Editing a nanobody against a bacterial cytochrome c domain

The target is a bacterial protein with a cytochrome c domain, and the site is a chemically mixed patch of short helices and loops. Aromatic and aliphatic side chains lie among acids, hydroxyl groups and an arginine. A binder has to cover the greasy parts while offering partners to any polar groups it takes away from water. Ours is a nanobody of 120 residues.

Target sequence: MRLHALLVITLVAACGEDVIGEDTAASCPPTDPPSFTNFGEAFFTSYCLDCHSQAKRGDDRNGAPVTIDFDTRSLVRENTSRIDKQAAFGPAAQNRLMPPSDHAAQPTDAERIRLGEYIGCEIGR

Starting nanobody: QVQLQESGGGLVQPGGSLRLSCAASGSIFSLYTMGWYRQDPGKGRELVALIARGGITNYAGSVKGRFTISRDNAKNTVYLEMSSLKPEDTAVYYCNARGFGDDTPPPTFWGQGTQVTVSS

All structures and outcomes here are computer predictions, and none has been measured. Residues are numbered sequentially along each chain, without an antibody numbering scheme. Each design is made from the running best and compared with it. Edits are always to the nanobody, whose binding loops are CDR1, CDR2 and CDR3. At the outset, the model cannot place it on the target with confidence.

Design 1. The edit is D to Q at position 103 in CDR3, where the starting nanobody has no contacts we can trust. Set against the running best, the variant is predicted to bind worse. Its placement is also uncertain, so we cannot tell what trading an acid for a longer, neutral amide does at the interface.

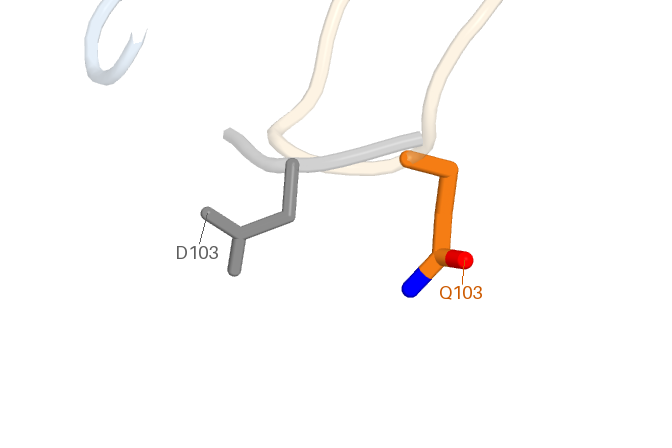
D to Q at position 103, with the old binder overlaid on the new pose and no target residue near enough to draw; close-ups show old side chains in gray, new ones in orange and target residues in blue. In every panel, a dashed line is a polar contact in that particular model; the text goes by what most predictions agree on, which may be fewer bonds.

Design 2. Two edits fall in CDR2: L to I at position 50 and R to L at position 53. Neither old residue has an established partner. With this pair, affinity for the target will probably decrease. No dependable binding geometry emerges, and the effect of moving a branch point cannot be separated from that of removing a charge.

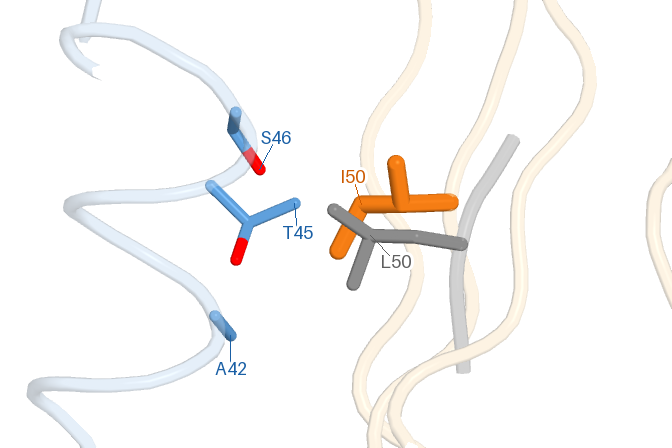
L to I at position 50, with target residues A42, T45 and S46.

Design 3. Here the edit is R to K at position 53 alone, again with the arginine's contacts unknown. When it is introduced into the running best, predicted binding declines, and the docking remains unsettled. Lysine keeps the positive charge, so arginine's reach or its broad hydrogen-bonding tip may matter as well.

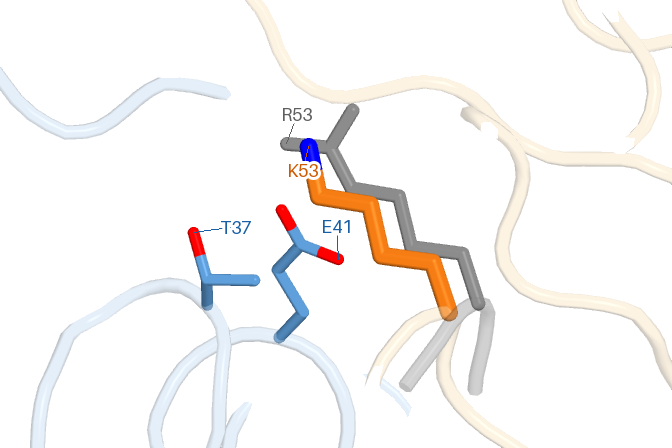
R to K at position 53, with target residues T37 and E41.

Design 4. The edit is T to I at position 57 in CDR2, a threonine with no known contacts. The resulting complex is likely tighter than with the running best, and the edit is carried forward. The nanobody now has a pose we can read, yet I57 makes no consistent contact with the target. Contacts do not explain the gain, though isoleucine might steady the strand that carries its neighbours.

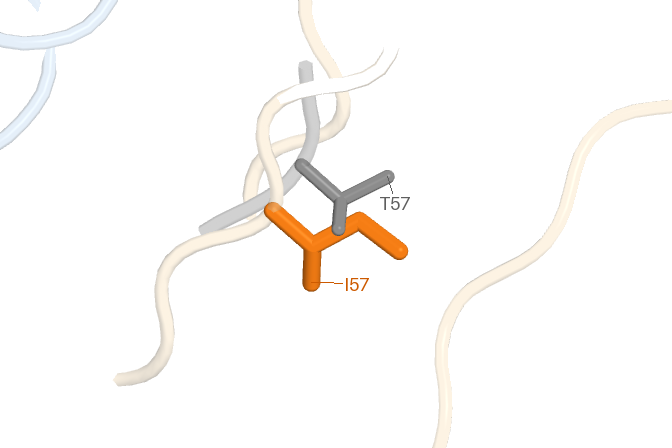
T to I at position 57, with no target residue near enough to draw.

Design 5. The edits are I to R at position 56 in CDR2 and T to K at position 104 in CDR3. I56 rests against the target's A42, while T104 only grazes the target's T72. This variant is a drop, predicted to bind far worse, and the model can no longer place it reliably. A long, charged arginine is plausibly a poor cover for alanine's methyl group, but the lysine could be responsible too.

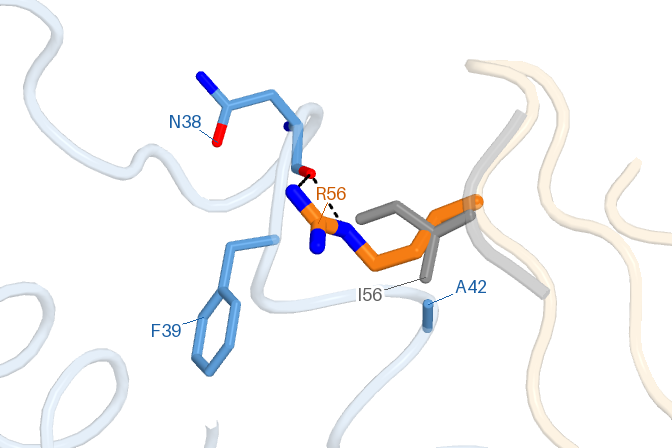
I to R at position 56, with target residues N38, F39 and A42.

Design 6. This design pairs I to S at position 28 in CDR1 with G to S at position 101 in CDR3. I28 has no regular partner, and G101 forms a backbone-to-backbone hydrogen bond with the target's R73. Against the target, the pair makes for an essentially unchanged binder in the prediction, so the running best stands. S28 stays out of the interface, and S101 brushes the target's F36, T72 and R73. The backbone bond to R73 now comes from the nanobody's D102, which may compensate for its loss next door.

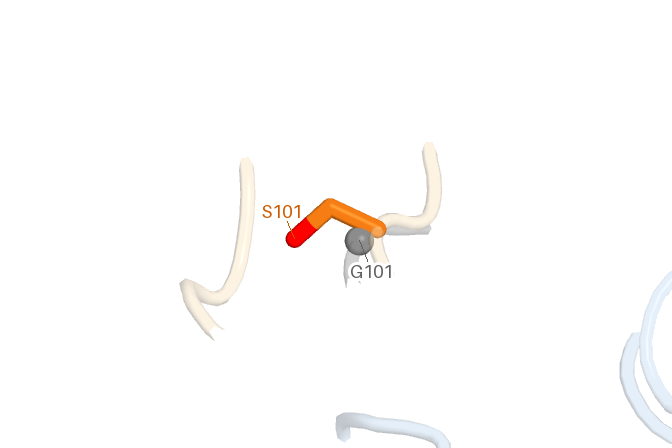
G to S at position 101, with no target residue near enough to draw.

Design 7. The edit is F to L at position 100 in CDR3. The phenylalanine nestles against the target's F36, E41, L49 and D71. Compared with the running best, the variant's computed binding is far worse, and its position on the target becomes uncertain. Leucine is still hydrophobic, so greasiness alone seems insufficient. A broad, flat ring probably bridges these residues in a way that a shorter, branched chain cannot.

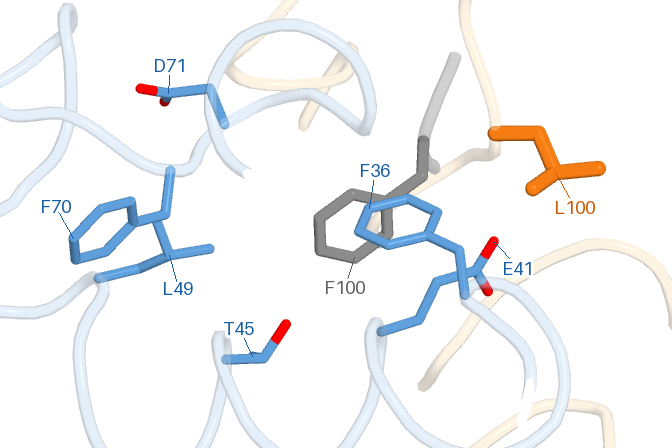
F to L at position 100, overlaid on the earlier pose, with target residues F36, E41, T45, L49, F70 and D71.

Design 8. Two CDR3 edits come together: R to Q at position 98 and F to Q at position 100. R98 lies against the target's L49, part of the patch that F100 covers. In this event, affinity is expected to fall sharply. No trustworthy pose remains. Polar amides probably cover that leucine poorly, although this design cannot divide the loss between the edits.

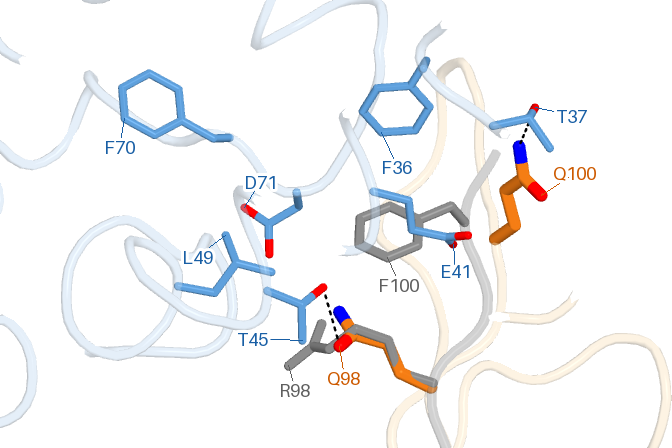
R to Q at position 98 and F to Q at position 100, with target residues including F36, E41, L49 and D71.

Design 9. The edit is R to E at position 53. In the running best, this arginine forms a salt bridge with the target's E41. Once glutamate is introduced, modelled binding declines steeply and the docking loses its definition. The likely reason is electrostatic, since an attractive pair gives way to two acids facing each other.

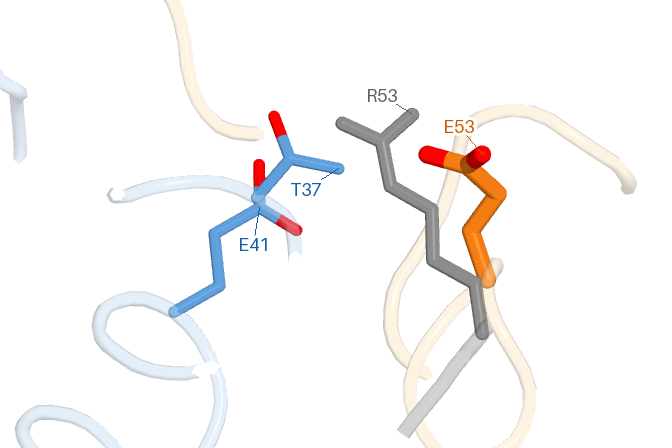
R to E at position 53, with target residues T37 and E41.

Design 10. The edits are F to S at position 100 and D to W at position 103. F100 covers the patch around the target's F36 and L49, and D103 hydrogen bonds to the target's S74. The complex is likely much looser than with the running best, and its geometry is unresolved. Serine would leave the ring's space largely empty, while tryptophan cannot accept a hydrogen bond as aspartate does. Either could account for the loss.

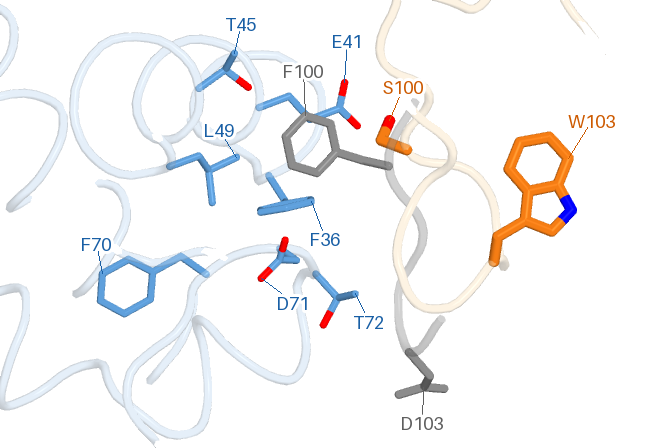
F to S at position 100 and D to W at position 103, overlaid on the earlier pose, with target residues including F36, L49, D71 and T72.

Design 11. The edit is R to M at position 98, where the arginine leans on the target's L49. This one is a drop, with far weaker predicted binding and no reliable placement. Methionine ought to suit a leucine, so the packing contact does not explain the result. Arginine's charged tip may help shape CDR3 or complement nearby target acids such as D71.

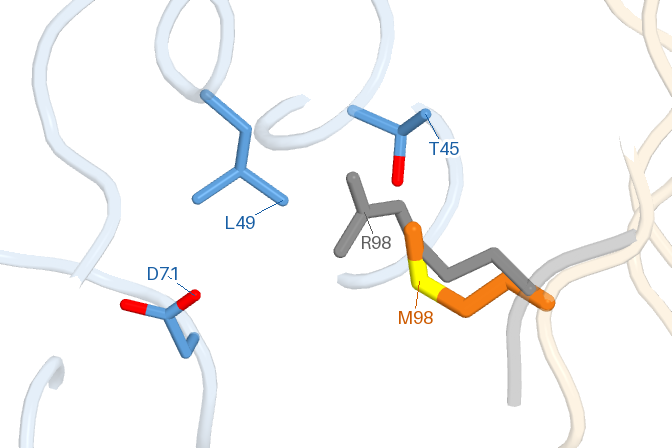
R to M at position 98, overlaid on the earlier pose, with target residues T45, L49 and D71.

Design 12. The edits are F to M at position 100 and G to I at position 101. They replace the ring beside the target's F36 and L49 and the glycine whose backbone bonds to the target's R73. Together they make for a much worse binder in the model, with no settled pose. Flexible methionine may be a poor substitute for a ring, and branched isoleucine may restrict the loop, but neither is tested alone.

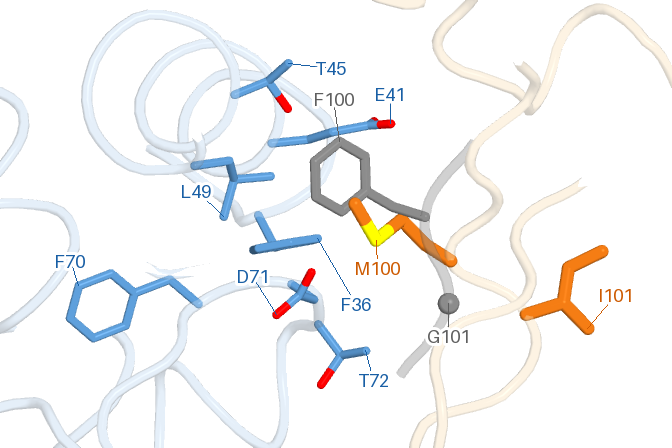
F to M at position 100 and G to I at position 101, with target residues including F36, L49, D71 and T72.

Design 13. The edit is R to P at position 98, replacing the side chain that meets the target's L49. Weighed against the running best, the variant is predicted to bind far worse, and it cannot be docked with confidence. Proline constrains the backbone at the base of CDR3, but methionine fares badly here too. The simpler inference is that something particular to arginine is needed.

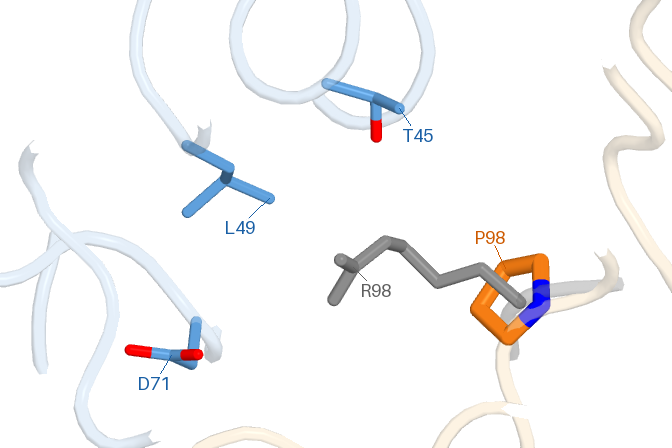
R to P at position 98, overlaid on the earlier pose, with target residues T45, L49 and D71.

Design 14. The edits are G to S at position 101 and P to L at position 106, both in CDR3. G101 has its backbone bond to the target's R73, and P106 has no lasting contact. With these edits, affinity will probably increase, and both are carried forward. S101 keeps the bond, L106 stays off the target, and the nanobody's P105 loses its packing against the target's D71. These contacts do not explain the gain. Removing a proline may let the loop settle differently, but neither edit is isolated, here or in design 6.

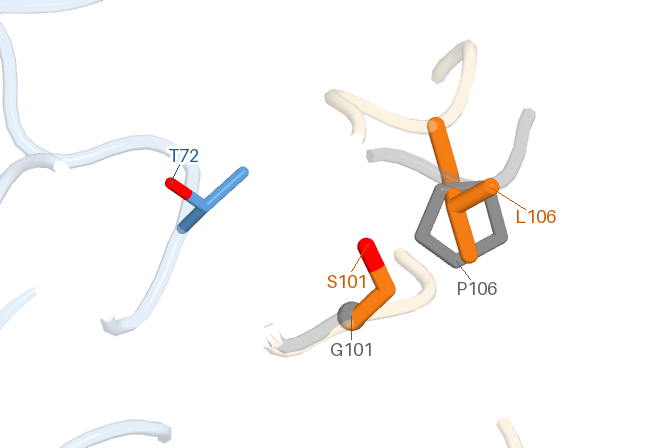
G to S at position 101 and P to L at position 106, with target residue T72.

Design 15. The edit is S to Y at position 101, whose backbone bonds to the target's R73. When tyrosine enters the running best, predicted binding drops steeply and the pose becomes doubtful. Glycine and serine are both accommodated here, which suggests that a large side chain crowds the loop where it approaches the target's backbone.

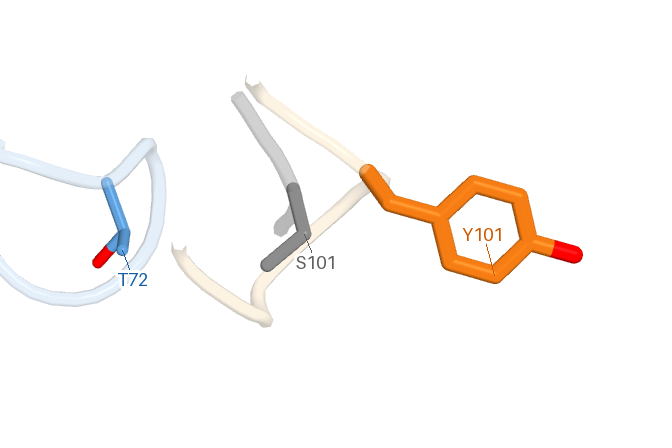
S to Y at position 101, with target residue T72.

Design 16. The edit is R to D at position 53, the salt-bridge partner of the target's E41. This complex is likely far looser than with the running best, and the model finds no convincing arrangement for it. As with glutamate, lost attraction and added repulsion are the probable causes, and a shorter acid offers no rescue.

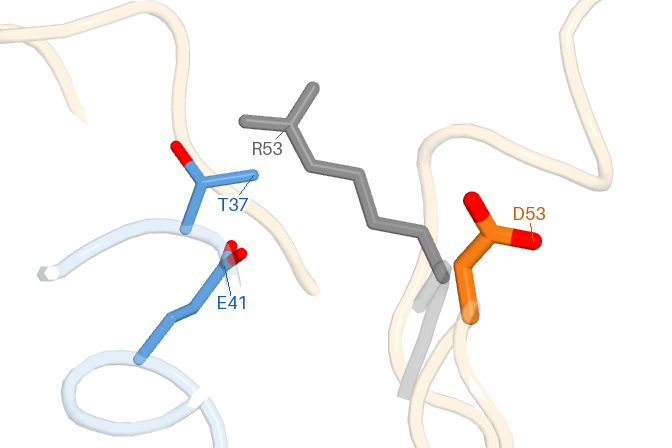
R to D at position 53, with target residues T37 and E41.

Design 17. The edits are S to K at position 101 and D to L at position 103. S101 bonds through its backbone to the target's R73, and D103 hydrogen bonds to the target's S74. The variant is a drop, expected to bind far worse, and its placement is unclear. Lysine adds bulk and positive charge near an arginine, while leucine's side chain cannot hydrogen bond. Both are plausible costs, and their shares are unknown.

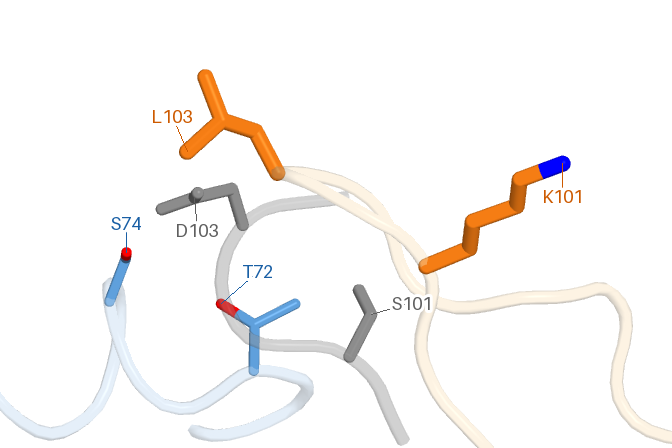
S to K at position 101 and D to L at position 103, overlaid on the earlier pose, with target residues T72 and S74.

Design 18. The edit is G to L at position 99, a CDR3 residue between R98 and F100 with no persistent target contact. It makes for a better predicted binder and becomes the running best. L99 also stays clear of the target, and S101 loses its backbone bond to the target's R73, so the contacts leave the gain unexplained. Replacing a flexible glycine may help hold its two neighbours in position.

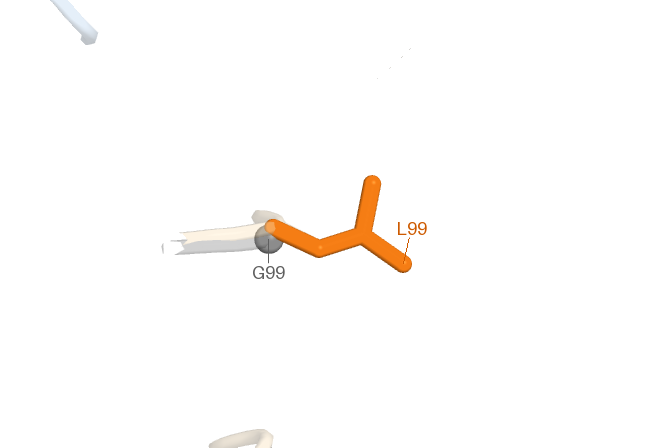
G to L at position 99, with no target residue near enough to draw.

Design 18 is the best overall. It carries T to I at position 57, G to L at position 99, G to S at position 101 and P to L at position 106. It is predicted to bind far better than the starting nanobody, although confidence in its interface is only moderate.

Final nanobody: QVQLQESGGGLVQPGGSLRLSCAASGSIFSLYTMGWYRQDPGKGRELVALIARGGIINYAGSVKGRFTISRDNAKNTVYLEMSSLKPEDTAVYYCNARLFSDDTPLPTFWGQGTQVTVSS

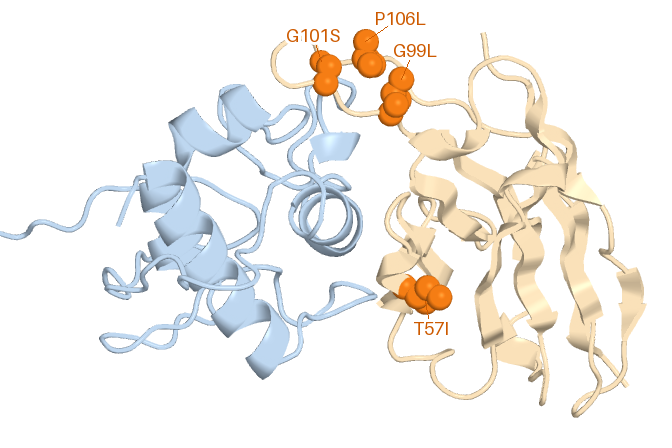
The final complex, with the target in pale blue, the binder in pale orange and the side chains that differ from the start as orange spheres.

What does this target want? The predictions favor a binder with phenylalanine at position 100, covering the target's F36, E41, L49 and D71, and arginine at position 98 beside the target's L49. They also favor arginine at position 53, which in the final model forms a salt bridge with the target's E41 and a hydrogen bond to its T37. At the polar edge, the binder's D102 makes backbone bonds with the target's R73 and S74, and D103 hydrogen bonds to S74. An acid at 103 looks preferable, though the evidence comes from paired edits and an uncertain early pose.

Small and hydrophobic side chains supply much of the rest. The binder's T33, L47, L50, A52 and I56 cover the target helix bearing A42, T45 and S46, and N58 hydrogen bonds to S46. The binder's P105 meets the target's D71 and T72, while framework residues E46, A60 and G61 meet the target's A104. Most of these positions go untested.

The predictions argue against acids at 53, bulky side chains at 101, and replacing R98 or F100, even with residues that look like fair substitutes. They favor keeping those anchors and adjusting the positions around them, as with I57, L99 and the pairing of S101 with L106, none of which holds a steady contact with the target in the final model.